HicA is a bacterial toxin belonging to a toxin–antitoxin pair. The site addressed here, by a helical minibinder of 93 residues, spanned a target helix, a group of strands and the neighbouring loops.

Target sequence: MTEKILGQMRREPTNVRFSALLKVCTQYFGEPRRSGTSHAVFKTPWPGDPRVNIQNDNGKAKAYQVRQVLQAIEKLTESQHAR

Starting binder: QEEEEEIEDQKEGIRNFKEDIKEQESEEDVVSMLAFTILLLKNKEAAKELVVILRSLSKEILEELLEKLKENGASNEFKIFMISKIEEIIKKQ

A model of the two together, with the target as the first chain:
């Protein structure tokens, strides 16, 4: 489902569509708290109220945000798989 | 080797993040983005890079960030490091 997008994010973080990153974030973090054509904000389950902020850069996602999302997903799955 | 690439990627991301912080309209968003960035820290070199950014932020933002980081206590070494540095920066302002 989103595995293809995750692969692209890992291979080419500089070449990911904003809409694709939005889809991935929605699957892993739920519906955005704030969403529009320019950016979206997602809550996370972690203490301290960290929030994912992703921005639309002329239809593309920003590479560092792509990398941050990958790290966050890894952190989520570590909690679920590690025990 | 792979760790060095990951460190450099995270450091580069933090430098790009610095520019995006300047464009944020909401202090609440800045604080939440910082909390998220601190949560993801995997190395001390990236944490040091983030400290550089923190020195340019207002005392009000730093105090709010500090409160959020302390809400759950110390949970990892990088969070502890960042709390200490934020307190130092606030004290100097």
């Amino acid at each position: 489902m989103t595995e293809k997008i995750l692969g692209q994010m890992r291979r080419e973080p500089t070449n990911v569509r904003f809409s694709a990153l939005l889809k991935v974030c929605t699957q892993y973090f739920g519906e955005p708290r704030r969403s529009g054509t320019s950016h979206a904000v997602f809550k996370t389950p972690w203490p301290g109220d960290p929030r994912v902020n992703i921005q639309n850069d002329n239809g593309k996602a920003k590479a560092y945000q792509v990398r941050q999302v990958l790290q966050a997903i890894e952190k989520l799955t570590e909690s679920q798989h590690a025990r | 080797q792979e760790e060095e690439e990951e460190i450099e990627d995270q450091k580069e991301g933090i430098r790009n993040f610095k520019e995006d912080i300047k464009e944020q309209e909401s202090e609440e968003d800045v604080v939440s983005m910082l909390a998220f960035t601190i949560l993801l820290l995997k190395n001390k070199e990236a944490a040091k890079e983030l400290v550089v950014i923190l020195r340019s932020l207002s005392k009000e933002i730093l105090e709010e960030l500090l409160e959020k980081l302390k809400e759950n206590g110390a949970s990892n070494e990088f969070k502890i490091f960042m709390i200490s540095k934020i307190e130092e920066i606030i004290k100097k302002q």

The target's helix contributed Y64, Q68, Q71 and K75, its strands R51, V52 and N53, and its loops W46, P50 and K62, among others. All structures and binding effects described here came from computation rather than experiment. Every substitution was made in the binder, and each round was compared with the parent sequence, the best design up to that point.

## Round 1

Q10N/G13M/F17W altered the binder's first helix. Q10 had grazed the target's Q71, while G13 lay at the edge of target Y64 and F17 rested against it. The variant was predicted to bind more weakly. M13 reached Y64, but neither N10 nor W17 held a steady contact, and binder L40 lost its backbone hydrogen bond to Q71. The larger indole may have fitted poorly beside the tyrosine.

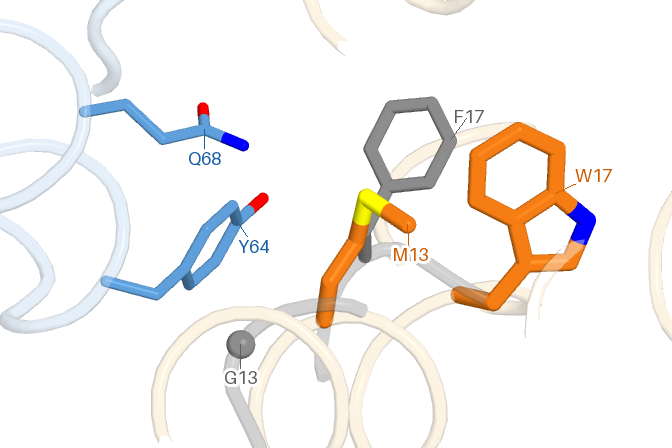
G13M and F17W near target Y64 and Q68, with old side chains in gray, new ones in orange and target residues in blue. Dashes in these pictures mark polar contacts in a single prediction; the text goes by what most predictions agree on, which may be fewer bonds.

## Round 2

In D20S/A35L/N72R, the aspartate being replaced formed a salt bridge with target K62 and a hydrogen bond to Y64. Binder A35 and N72 touched the target's P50 and P47, respectively. The modelled interaction got much weaker, and no reliable complex emerged. Serine could not supply the charge pairing, and the two larger residues may have crowded the proline-bearing loop.

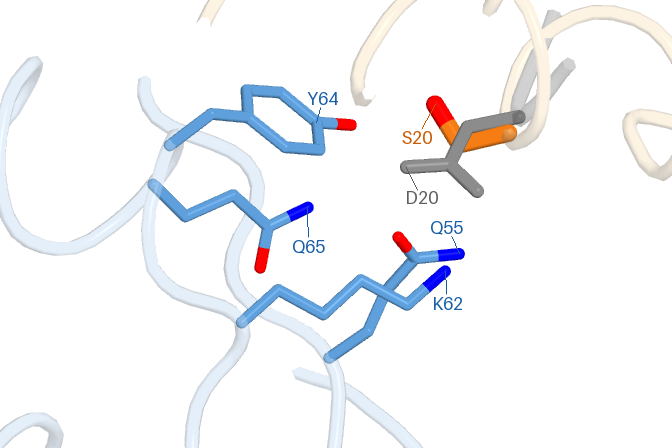
D20S overlaid on the parent's pose, with target Q55, K62, Y64 and Q65.

## Round 3

F36M/L40F changed the second helix. Binder F36 lay against the target's P50, R51, V52, Q68 and A72, and L40 against Q68 and Q71. The pair was predicted to impair binding severely, leaving the binder's placement uncertain. Both new residues were nonpolar, which suggested that this surface needed a particular shape as well as hydrophobicity.

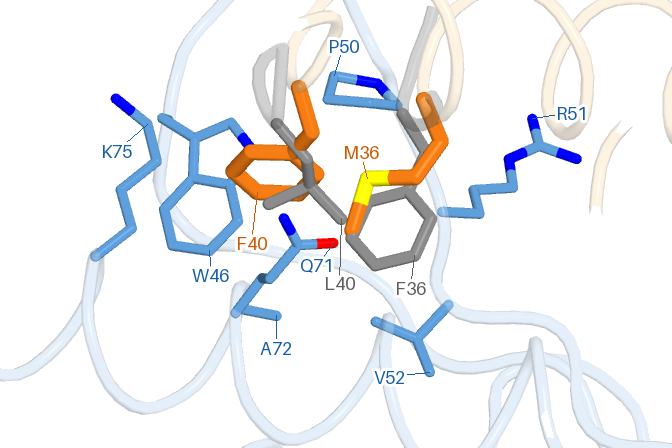
F36M and L40F among target W46, P50, V52, Q71 and A72.

## Round 4

Next came S32N/E71R. Binder S32 sat against target R51, joined to it by a hydrogen bond between their backbones, and binder E71 only brushed target G48. Predicted binding weakened. N32 still touched R51 but lacked the hydrogen bond, R71 merely skimmed P47, and several contacts elsewhere disappeared. Asparagine may have been too large to let the two backbones approach closely.

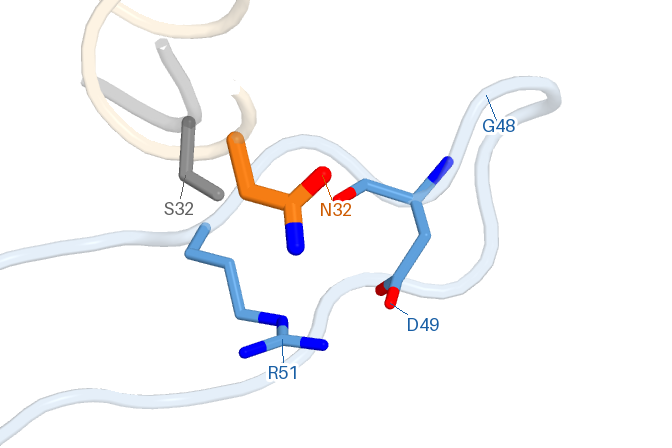
S32N beside target G48, D49 and R51.

## Round 5

N16E/F36L replaced an asparagine lying on target Y64 and the phenylalanine that reached from target P50 across to A72. This design was predicted to bind more tightly and became the parent sequence. E16 stayed on Y64, while L36 kept P50, R51 and V52 but gave up Q68 and A72. Leucine may have seated more comfortably, or glutamate may have suited the basic surroundings; the contacts alone did not explain the gain.

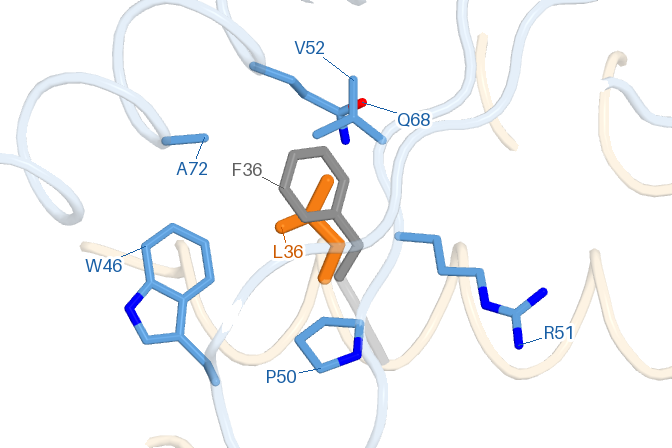
F36L with target W46, P50, R51, V52, Q68 and A72.

## Round 6

Before F17W/L40R, binder F17 contacted target Y64, and L40 contacted target Q68 and Q71. The substitutions were predicted to impair binding greatly, and the binder found no dependable position. Arginine probably brought an unwelcome charge to a partly buried spot near target K75, although tryptophan at 17 had also fared badly in round 1.

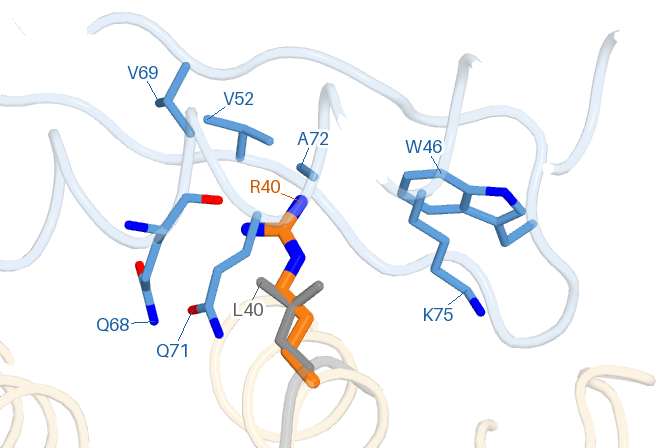
L40R overlaid on the parent's pose, near target W46, Q68, Q71, A72 and K75.

## Round 7

D20N/Q24R/S32P involved the binder's links to target K62 and Y64 through D20 and to R51 through S32, along with Q24, which skimmed target H39, N53 and Q55. Much weaker binding was predicted, with no well-defined complex. Proline lacks an amide hydrogen and distorts helices, so it could have disrupted the backbone pairing. The other two changes also made the binder more positive opposite a basic surface.

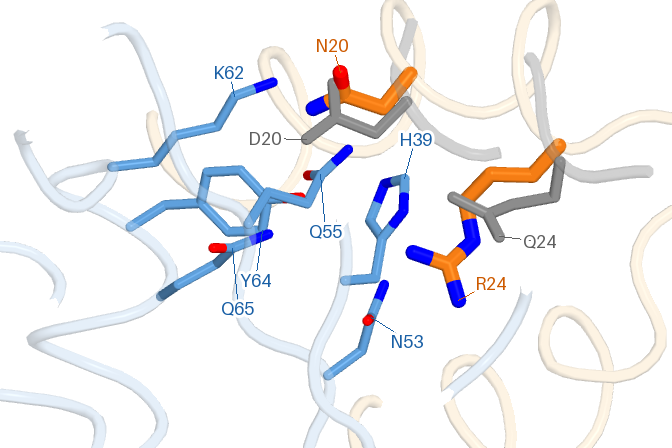
D20N and Q24R overlaid on the parent's pose, with target H39, N53, Q55, K62 and Y64.

## Round 8

D9E/L36A lengthened an acid that touched target R67 and shortened the leucine lying on target P50, R51 and V52. The modelled interaction weakened sharply, and the binding geometry was unresolved. Since D9E preserved the charge, the likelier cause was alanine leaving a gap in the nonpolar centre of the interface.

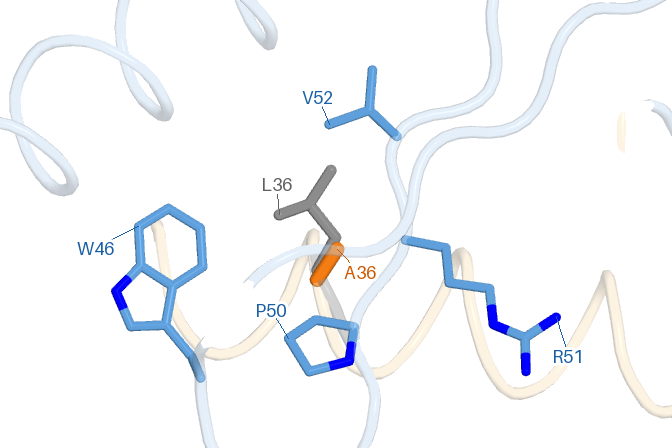
L36A overlaid on the parent's pose, facing target W46, P50, R51 and V52.

## Round 9

D20E/A35F enlarged two binder residues: D20, which bonded to target K62 and Y64, and A35, which touched target P50. The variant was predicted to bind more weakly. E20 kept the salt bridge but lost the hydrogen bond to Y64, and F35 spread over G48, D49 and P50. Binder S32 lost its backbone bond and L39 left W46 and K75, suggesting that the added bulk had shifted the second helix.

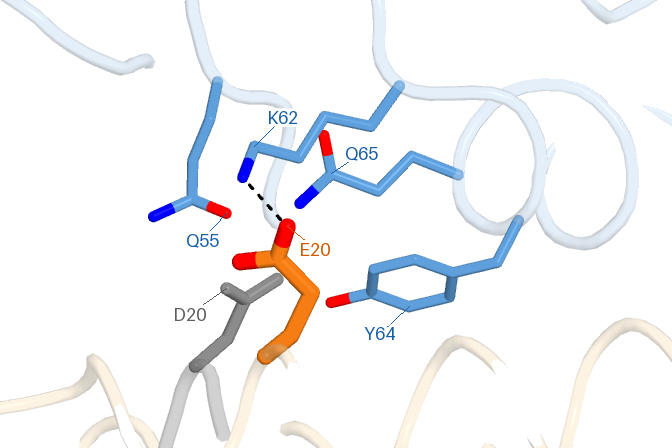
D20E with target Q55, K62, Y64 and Q65.

## Round 10

D20N/E28Y/K68D changed three charges. Binder D20 paired with target K62, E28 paired with target R33 and R51 while lying near the like-charged D49, and K68 touched target G48. Together the changes were predicted to impair binding. N20 retained only its packing on Y64, Y28 hydrogen-bonded to D49 and R51, and D68 scarcely reached G48. The neutral hydrogen bonds apparently did not repay the lost salt bridges.

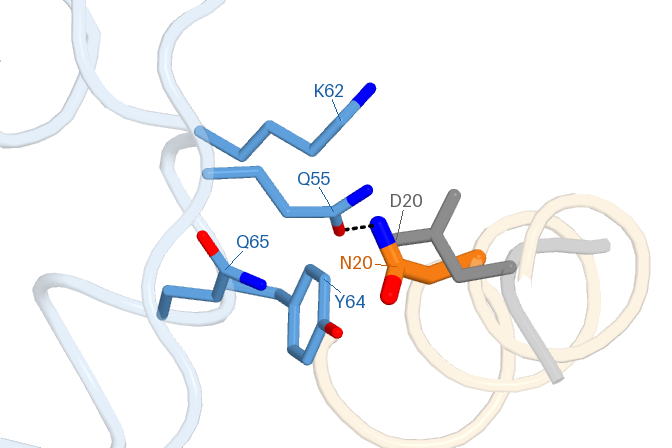
D20N near target Q55, K62, Y64 and Q65.

## Round 11

In the parent of M33W/K42R/E71A, binder M33 touched target N53, K42 touched target Q71, and E71 hydrogen-bonded to the backbone of target G48. The modelled interaction got stronger, and all three substitutions were carried forward. W33 covered N53, Y64 and Q65 and hydrogen-bonded to Q68, while R42 formed a salt bridge with E74; A71 made only glancing contact. An indole offers both a broad face and a hydrogen-bond donor, which plausibly suited this partly polar patch, though its share of the gain was not isolated.

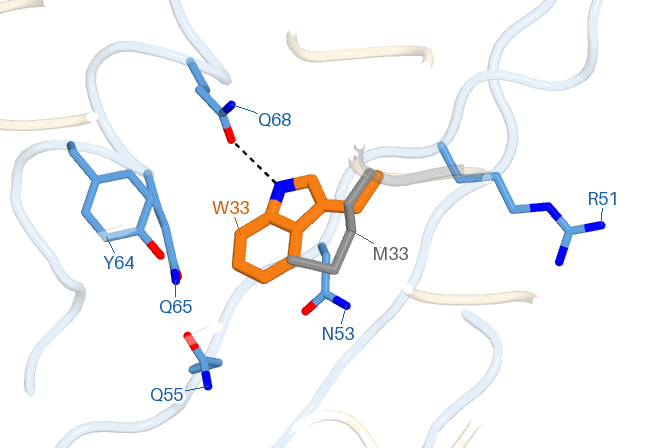
M33W among target N53, Y64, Q65 and Q68.

## Round 12

F17M/Q24I replaced the phenylalanine on target Y64 and a loop glutamine that by then hydrogen-bonded to target N53. The pair was predicted to improve binding, giving a new parent sequence. M17 remained on Y64, and I24 settled against target H39. Binder E23 also gained a hydrogen bond to Q55, and L36 reached W46. A flexible methionine and a nonpolar loop residue may together have allowed a closer fit.

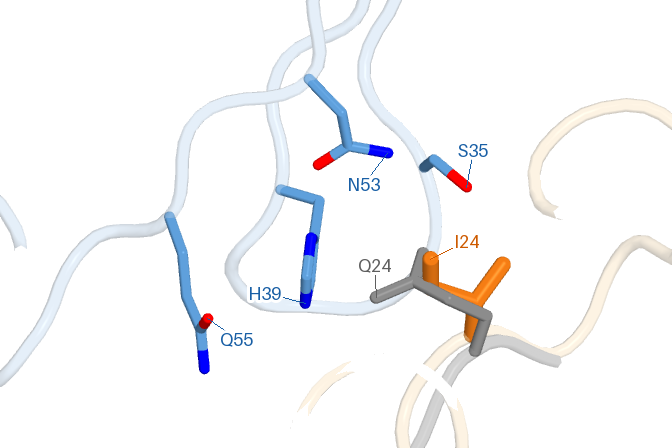
Q24I with target S35, H39, N53 and Q55.

## Round 13

M17F/L39M restored phenylalanine where methionine lay on target Y64 and replaced the leucine touching target W46, P50 and K75. The variant was predicted to bind far more weakly. Both new residues kept the same partners, although binder R42 lost its salt bridge with E74. The contacts did little to explain so large a drop.

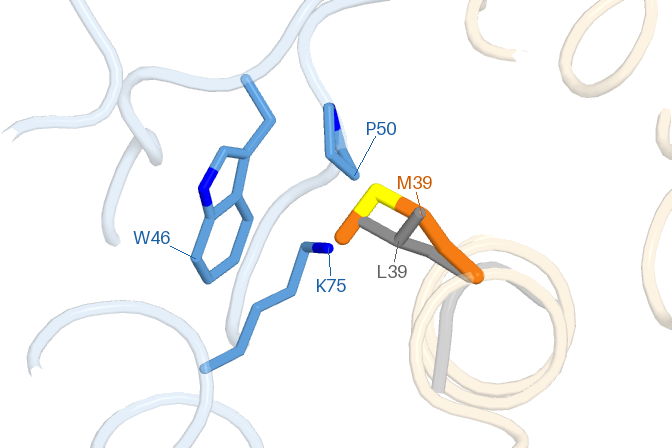
L39M against target W46, P50 and K75.

## Round 14

M17F/D29L/W33M took away binder M17 on target Y64, D29 with its bonds to target R33 and S35, and W33 with its spread from target N53 to Q68. Predicted binding fell steeply, and no trustworthy arrangement was found. Two changes were reversions to starting residues, while leucine could replace neither the salt bridge nor the hydrogen bond of D29, so the losses probably accumulated.

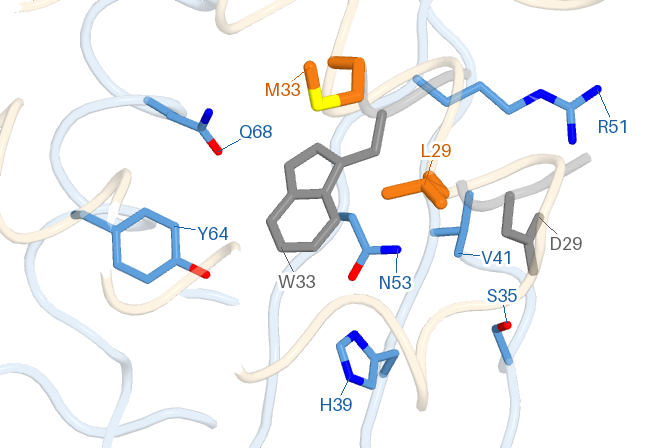
W33M and D29L overlaid on the parent's pose, with target S35, N53, Y64 and Q68.

## Round 15

E28R/L36D reversed the charge of a binder glutamate paired with target R51 and replaced the leucine resting on target W46, P50, R51 and V52. This was predicted to impair binding severely, and the model gave no reliable placement. Arginine would be expected to repel R51, and burying aspartate among nonpolar groups would carry a high cost in lost hydration.

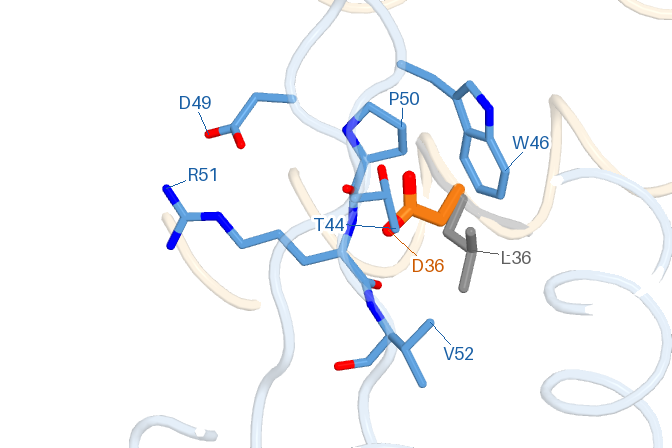
L36D overlaid on the parent's pose, near target W46, D49, P50, R51 and V52.

## Round 16

D20G/L40Y/R42E affected binder D20, bonded to target K62 and Y64; L40, lying on target Q68, Q71 and A72; and R42, paired with target E74. Predicted binding was essentially unchanged, and the parent sequence was retained. The backbones of G20 and E42 hydrogen-bonded to Q55 and Q71, respectively, while Y40 turned to W46 and P50 and bonded to the backbone of P47. Binder E23 took over the salt bridge with K62, and L41 moved onto Q68 and Q71, so neighbours seemed to compensate for the losses.

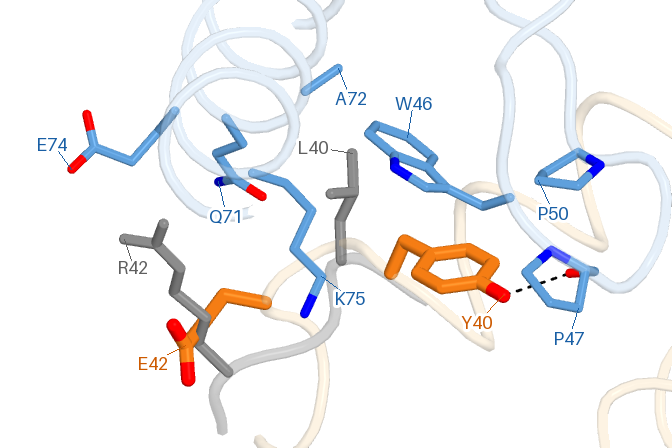
L40Y and R42E with target W46, P47, P50, Q71 and E74.

## Round 17

L36W/L39M replaced two binder leucines that shared target W46 and P50, with L36 also touching R51 and V52, and L39 touching K75. The modelled interaction got much weaker. W36 extended to Q71, A72 and K75, and M39 kept its partners, but binder L40 lost A72. Tryptophan may have overfilled the space despite its wider reach, although L39M had also accompanied the large drop in round 13.

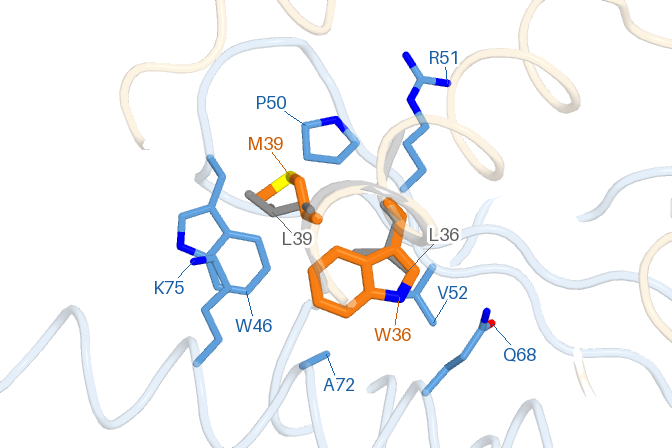
L36W and L39M among target W46, P50, V52, A72 and K75.

## What the predictions favored

The best design came from round 12 and carried N16E/F17M/Q24I/M33W/F36L/K42R/E71A. It was predicted to bind far more tightly than the starting binder, with a confidently modelled interface.

Final binder: QEEEEEIEDQKEGIREMKEDIKEIESEEDVVSWLALTILLLRNKEAAKELVVILRSLSKEILEELLEKLKANGASNEFKIFMISKIEEIIKKQ

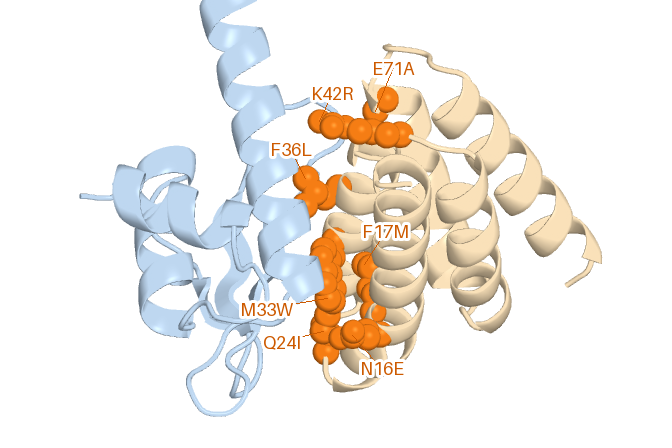
The final complex, with the target in pale blue, the binder in pale orange and side chains differing from the start as orange spheres.

The predictions favored a closely fitted nonpolar centre on the binder's second helix: leucine at 36 and 39 against target W46 and P50, leucine at 40 on the target helix, and tryptophan at 33 between target N53, Y64 and Q68. Small residues at 32 and 35 appeared to preserve the backbone bond to target R51. Binder E16 and M17 covered target Y64, and I24 met H39.

Around this centre, the favored design placed acids at 9, 20, 28 and 29 opposite target R67, K62, R51 and R33, and arginine at 42 opposite target E74. Positions 20, 40 and 42 tolerated a joint change when neighbours supplied replacement contacts.

Because substitutions were always made in groups, the warnings remained inferences. The predictions disfavored variants with a tiny, charged or very large residue at 36, methionine at 39, arginine or phenylalanine at 40, tryptophan at 17, proline or added bulk at 32 and 35, and uncompensated loss of the acids facing the target's basic residues.